The target is the bleomycin resistance protein from Bacteroidota.

Target sequence: MALTKLIPSIFYADLAVGRELFERGLGLALRYEELGGPQPFCILGKDAVEIHLVQNATLAALDRPQIRLETDDIHALFAEVQRAAPGLLHPNGNRVTQKPWGLLEFALLDASQVCVIVQQPA

Starting nanobody, numbered sequentially along the chain: EVQLVESGGGLVQPGGSLRLSCAASDYTVSTLNTGWYRQAPGKGREFVAAIYWGGSTNYADSVKGRFTISRDNSKNTVYLQMNSLRAEDTAVYYCAAGSPSYYGTDYWGQGTQVTVSS

Modelled complex:
């Protein structure tokens, strides 16, 4: 038997902040939302990637996650981020660079301090 | 402040071996990703090998099977064992280290010369 998919939950005080990062910046599409309940959330996805954004101000005040996403065309993805949401580029990762460990990388950082590192083998 | 010092370079005949060392100060090497790059005269910098903070490794295709990267936490040092050396391996070899997070800086050594020549 196999584990077939990873679907993390990412907590935000304001879901709009997370949607700016994942939907506007990274191009994930809204697949489901439930905003009227006691814990508003939405589900975003693209290709094999799926995440839940969960509104919870208490949990969002704790340490913020850093997530790595691998892509098959980092330059095209970087160009799209630079066009659509340049303010999300992480100040220390605002261009595609080859890192000491050999991967090509750039990064995004949202207002809630959630960090996404985009990587590709060089 | 992190400082990386490479050593172990030198002149070697084709088919020979060398072991490069990258000694770190002011941090524990097991908390960073560490890699080796090389640059031959007139060429761009080329990735050689890396060891991740968790211990997994990655190699450039041109060195797979000949080079081995390893880490000795008790000596705070990362090694590159280079076997079956070829003339094409002649280059200045650079050690580099960085946090997997983008709020830290990457660190580079000053390089050590490896020359493979008859």

All structures and binding effects described here are computed predictions, and none has been measured.

## Mutant 1: position 96

What does p.Ala96Ile, which puts a larger, branched side chain at the base of the binder's CDR3, do? It is predicted to diminish binding. Neither version can be placed reliably on the target, so no contacts explain the difference. The starting design remains the incumbent, the best design so far.

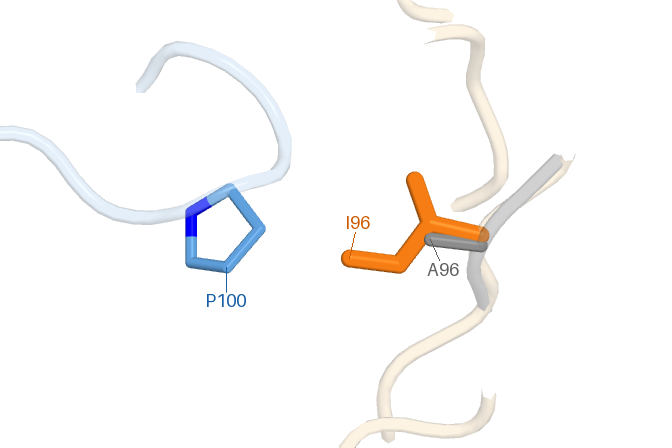
The p.Ala96Ile site near target Pro100, with the old binder laid onto the new pose, the old side chain gray, the new one orange and the target blue. Throughout, dashed lines are the polar contacts of just the one model drawn; some don't hold up in repeat predictions, and the text doesn't count them.

## Mutant 2: position 99

How does p.Ser99Leu, an aliphatic replacement for a small polar CDR3 residue, fare? Computed binding goes down. The binding arrangement is uncertain before and after, which leaves the cause open, and the mutation is dropped.

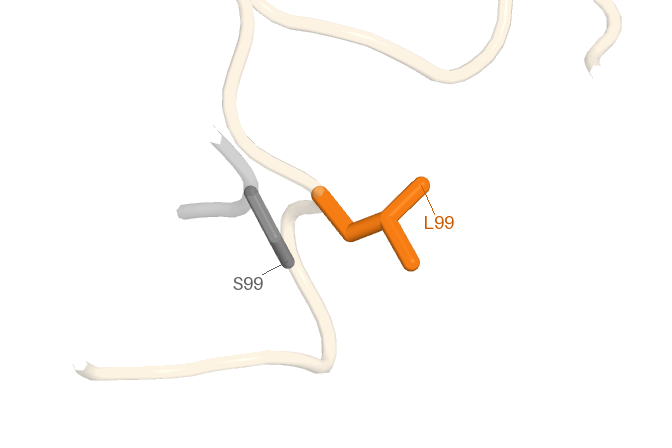
The p.Ser99Leu site, with no target residue close enough to draw.

## Mutant 3: a ring at position 99

What about an aromatic side chain at the same place, p.Ser99Phe? This is also expected to reduce affinity. Again there is no dependable pose to interpret, and the starting design stays.

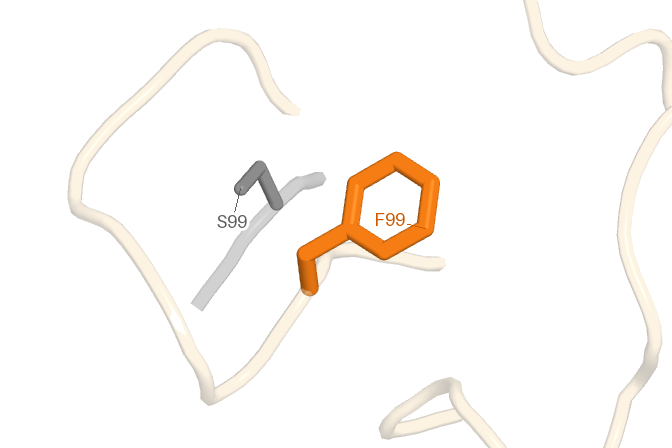
The p.Ser99Phe site, with no target residue within drawing range.

## Mutant 4: position 106

What follows from p.Asp106Glu, which lengthens an acidic CDR3 side chain by one carbon? The mutant is predicted to bind more weakly. The charge is preserved, but with both poses unsettled, the loss cannot be traced to a contact. The binder keeps Asp106.

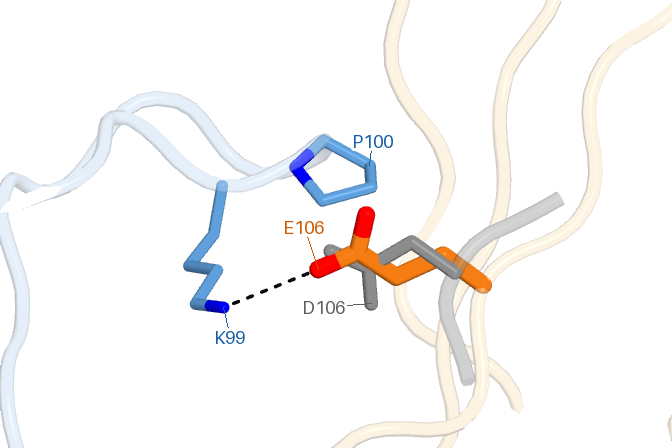
The p.Asp106Glu site with target Lys99 and Pro100.

## Mutant 5: positions 96, 100 and 103

What happens when p.Ala96Ile, p.Pro100Trp and p.Tyr103Gln enter CDR3 together? Computed binding goes up sharply, and a credible pose appears. Binder Ile96 rests against target Pro100. Binder Trp100 lies against target Arg68 and Trp101, with a backbone hydrogen bond to Arg68, while binder Gln103 only grazes target Asn92.

Isoleucine suits proline's nonpolar ring, and tryptophan offers a broad face to both arginine and another aromatic residue. These are plausible contributions, but no single mutation can take the credit. Since p.Ala96Ile was unfavorable alone, its effect appears to depend on its companions. All three are carried forward in the new incumbent.

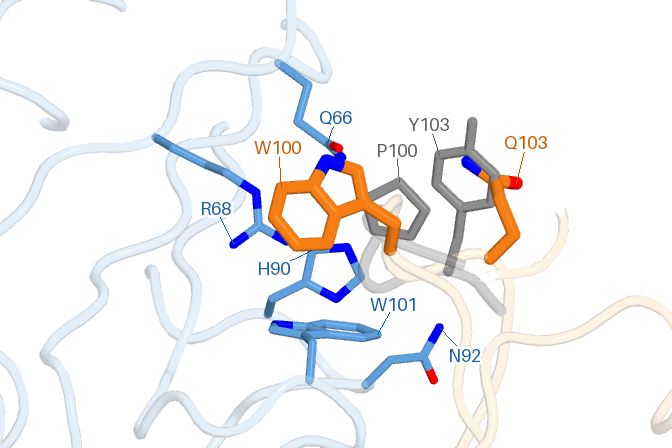
The p.Tyr103Gln and p.Pro100Trp sites with target Gln66, Arg68, His90, Asn92 and Trp101.

## Mutant 6: position 96 revisited

What is the effect of trimming one carbon with p.Ile96Val? It is predicted to diminish binding greatly. Binder Ile96 meets target Pro100 in the incumbent, whereas the valine mutant has no reliable placement. Both side chains are branched and nonpolar, which suggests that isoleucine's extra reach matters in this version of the loop. Ile96 stays.

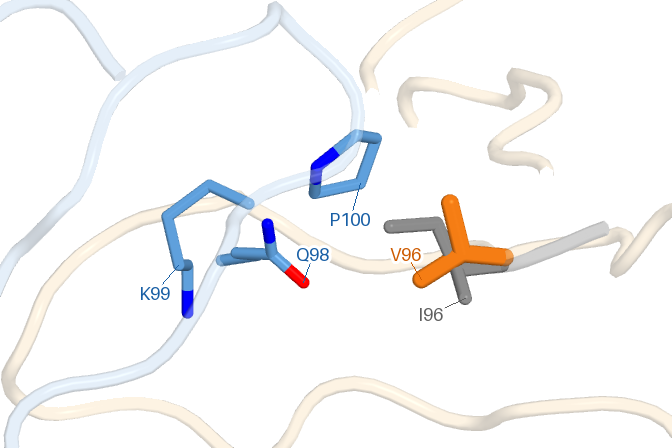
The p.Ile96Val mutant laid onto the incumbent's pose, with target Gln98, Lys99 and Pro100.

## Mutant 7: positions 98, 100 and 101

How does CDR3 respond to p.Gly98Ser, p.Trp100Gly and p.Ser101Asp? The mutant is predicted to bind far more weakly, and its pose becomes uncertain. In the incumbent, binder Gly98 skims target Pro100 and Trp101, binder Trp100 covers target Arg68 and Trp101, and binder Ser101 makes a backbone hydrogen bond to target Gln66. Removing the indole ring could cost much of that packing, though the other mutations may also contribute. None is kept.

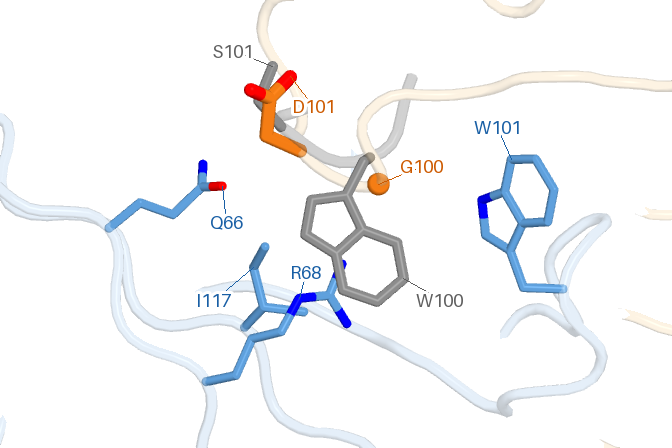
The p.Trp100Gly and p.Ser101Asp sites with target Gln66, Arg68, Trp101 and Ile117.

## Mutant 8: positions 98, 100 and 106

Where does the combination of p.Gly98Asn, p.Trp100Arg and p.Asp106Ser lead? Computed binding goes down steeply, leaving no trustworthy pose. Serine cannot reproduce the salt bridge between binder Asp106 and target Lys99. Arginine in place of binder Trp100 would bring a positive charge near target Arg68, and asparagine adds bulk where binder Gly98 approaches target Pro100 and Trp101. Any of these could be responsible, and the incumbent stands.

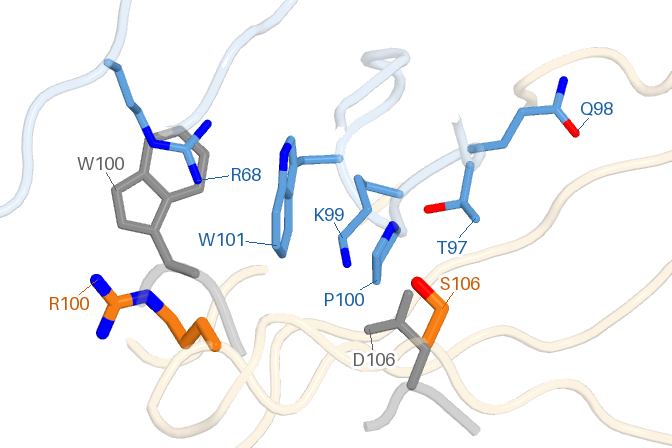
The p.Trp100Arg and p.Asp106Ser sites laid onto the incumbent's pose, with target Arg68 and Thr97 through Trp101.

## Mutant 9: positions 33, 35 and 104

What comes of p.Asn33Gly and p.Gly35Tyr in CDR1, joined by p.Gly104Thr in CDR3? The set is expected to reduce affinity severely. Beforehand, binder Asn33 leans on target Trp101, while binder Gly35 and Gly104 lightly brush target Pro100 and Asn92, respectively. Afterward, the binder cannot be positioned with confidence. Replacing the glycines may crowd the interface or strain the backbone, but that cannot be separated from losing the asparagine. All three mutations are discarded.

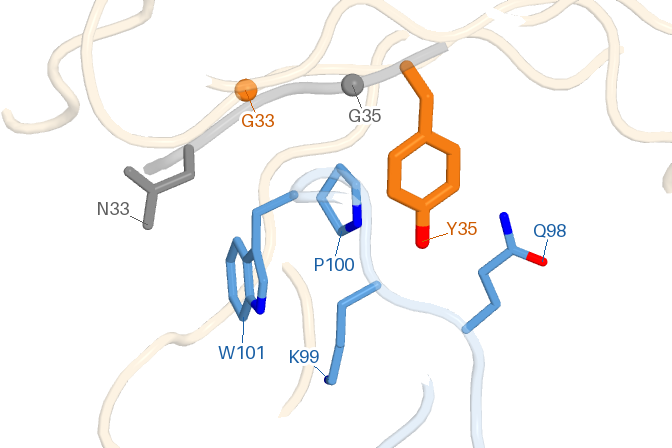
The p.Gly35Tyr and p.Asn33Gly sites with target Gln98, Lys99, Pro100 and Trp101.

## Mutant 10: methionine at position 33

How does p.Asn33Met, a longer and less polar side chain, compare with the incumbent? It is predicted to bind much more weakly. Binder Met33 sits against target Trp101 as asparagine did, and binder Tyr102 and Asp106 even gain packing against target Lys99. These contacts do not explain the loss, although methionine may be too long to fit comfortably. Asn33 is retained.

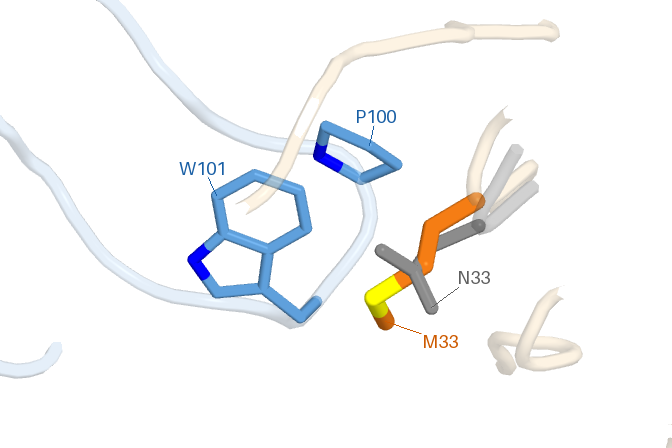
The p.Asn33Met site with target Pro100 and Trp101.

## Mutant 11: serine at position 33

How does p.Asn33Ser, a shorter side chain with a hydroxyl group, compare? It is predicted to boost binding. Binder Ser33 keeps the contact with target Trp101, so no new partner accounts for the gain. Taken with the methionine result, this suggests that a compact polar residue fits more easily beside the target's indole ring. Ser33 becomes part of the incumbent.

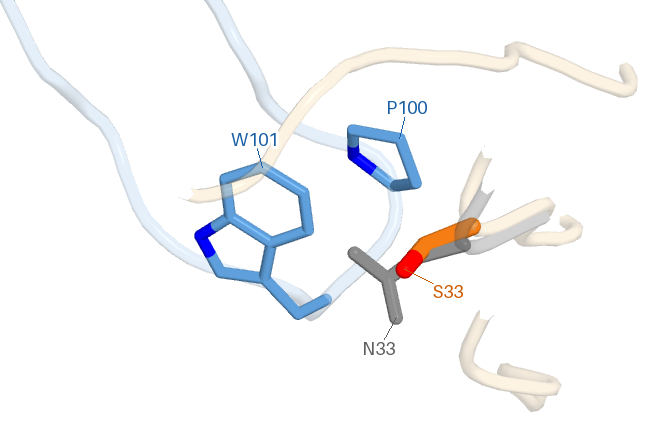
The p.Asn33Ser site with target Pro100 and Trp101.

## Mutant 12: positions 35, 97 and 104

What do p.Gly35Arg, p.Ala97Ile and p.Gly104Lys do as a group? They are predicted to diminish binding substantially, and the pose is no longer well defined. Binder Gly35 and Ala97 originally just reach target Pro100, as binder Gly104 does target Asn92. All three replacements are much larger, and two add positive charge near a surface bearing target Lys99. Crowding or repulsion is plausible, with no one mutation singled out. The incumbent is unchanged.

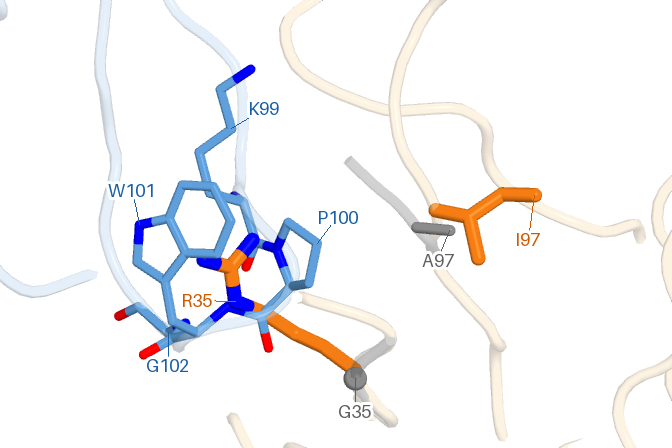
The p.Gly35Arg and p.Ala97Ile sites laid onto the incumbent's pose, with target Lys99, Pro100, Trp101 and Gly102.

## Mutant 13: position 100

What happens with p.Trp100Ser on its own? Computed binding goes down. Binder Ser100 preserves the backbone hydrogen bond to target Arg68 and still touches target Trp101, but the packing against Arg68 disappears. A backbone bond can survive a side-chain swap, so the loss probably reflects the missing contact between the indole and the arginine. The binder keeps Trp100.

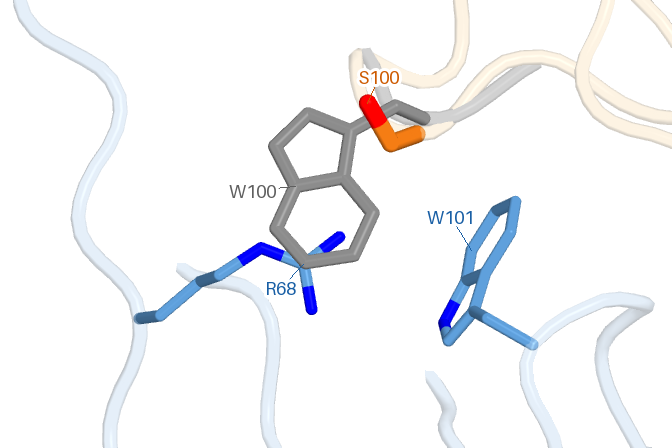
The p.Trp100Ser site with target Arg68 and Trp101.

## Mutant 14: position 99 revisited

What does p.Ser99Tyr do in the present CDR3? It is expected to enhance affinity. Like the serine, binder Tyr99 makes only glancing contact with target Trp101. The gains lie elsewhere: binder Ser101 adds a hydrogen bond to target Gln66, and binder Thr105 settles against target Asn92.

Tyrosine may therefore act by adjusting the loop's shape. Leucine and phenylalanine were unfavorable here, but in the starting design, so the difference could come from either the surrounding sequence or tyrosine's own chemistry. Tyr99 is carried forward.

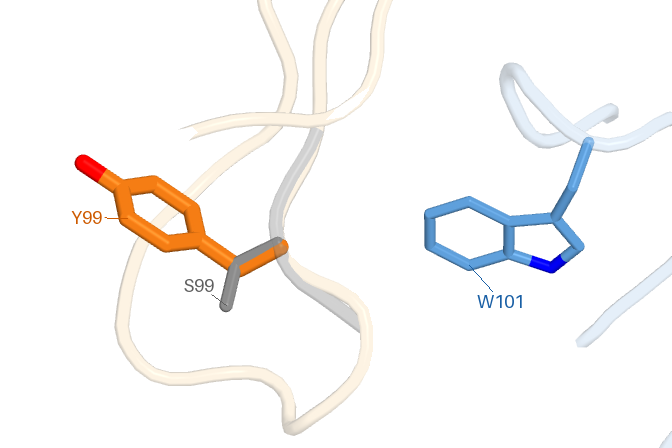
The p.Ser99Tyr site with target Trp101.

## Mutant 15: position 98

What is the result of adding a small side chain through p.Gly98Ser alone? The mutant is predicted to bind far more weakly. Binder Ser98 presses on target Pro100 and Trp101, which glycine only skimmed. Binder Tyr102 gains contact with target Lys99, while binder Thr105 loses its packing against target Asn92. The loop seems to shift, perhaps because it needs the clearance or backbone freedom of glycine. Gly98 stays.

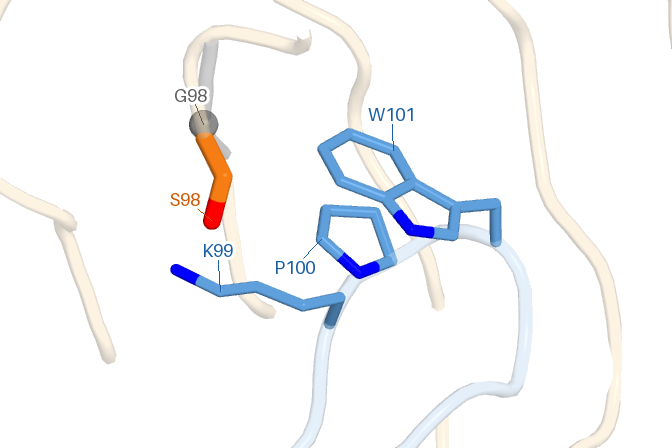
The p.Gly98Ser site with target Lys99, Pro100 and Trp101.

## Mutant 16: position 52

How does p.Tyr52Lys in CDR2 play out? It is expected to reduce affinity markedly. Binder Tyr52 lies against target Trp101, whereas the lysine mutant has no convincing pose. A flexible, charged chain is probably a poor substitute for an aromatic face beside that tryptophan, and Tyr52 is kept.

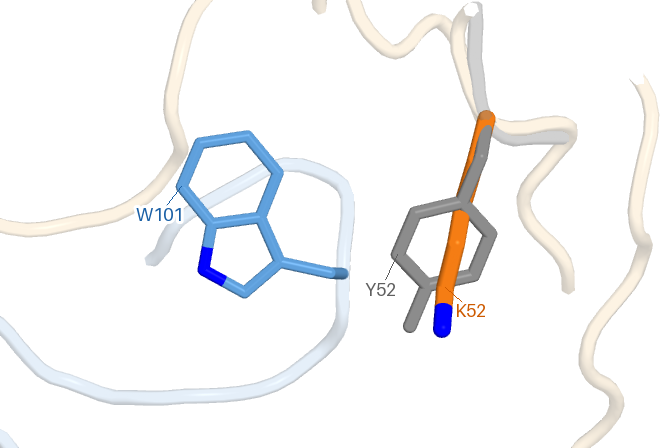
The p.Tyr52Lys mutant laid onto the incumbent's pose, with target Trp101.

## What the predictions favor

The best design overall is mutant 14, which carries p.Asn33Ser, p.Ala96Ile, p.Ser99Tyr, p.Pro100Trp and p.Tyr103Gln. It is predicted to bind far more tightly than the starting nanobody, with a confidently modelled interface.

Final sequence: EVQLVESGGGLVQPGGSLRLSCAASDYTVSTLSTGWYRQAPGKGREFVAAIYWGGSTNYADSVKGRFTISRDNSKNTVYLQMNSLRAEDTAVYYCIAGYWSYQGTDYWGQGTQVTVSS

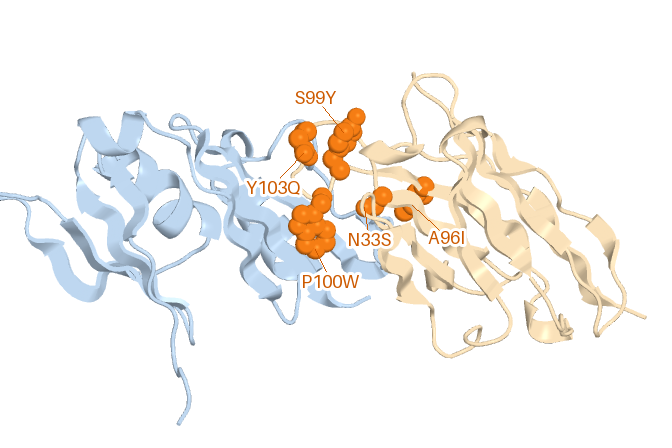
The whole final complex, with the target pale blue, the binder pale orange and the side chains that differ from the start as orange spheres.

The predictions favor a binder that surrounds the target's Pro100 and Trp101 loop with nonpolar and aromatic surface. Binder Ile96 meets the proline, while binder Phe47, Tyr52, Trp100 and the compact Ser33 gather around the tryptophan. The large ring of binder Trp100 also reaches target Arg68, and binder Tyr99 appears to help indirectly.

Polar contacts border this patch. Binder Asp106 supplies a negative charge for target Lys99, and binder Ser101 hydrogen bonds to target Gln66. Binder Tyr102 hydrogen bonds to target Glu105, makes a backbone hydrogen bond to target Asn92 and lies against target Gly93, Ala107 and Ile117, with binder Thr105 also resting on Asn92. From the framework, binder Tyr37 bonds to the backbone of target Lys99, and binder Arg45 makes a backbone hydrogen bond to target Gln98. These roles come from the modelled structure, since none is tested alone in a well-defined complex.

The predictions argue against shortening binder Ile96, giving up the rings of Tyr52 or Trp100, placing methionine at position 33, or adding even serine's small side chain at Gly98. Bulky or positively charged replacements at binder positions 35, 97 and 104 also look unfavorable, though they appear only in combinations. Where a small binder residue lies close to the target's loop, the predictions favor leaving it small.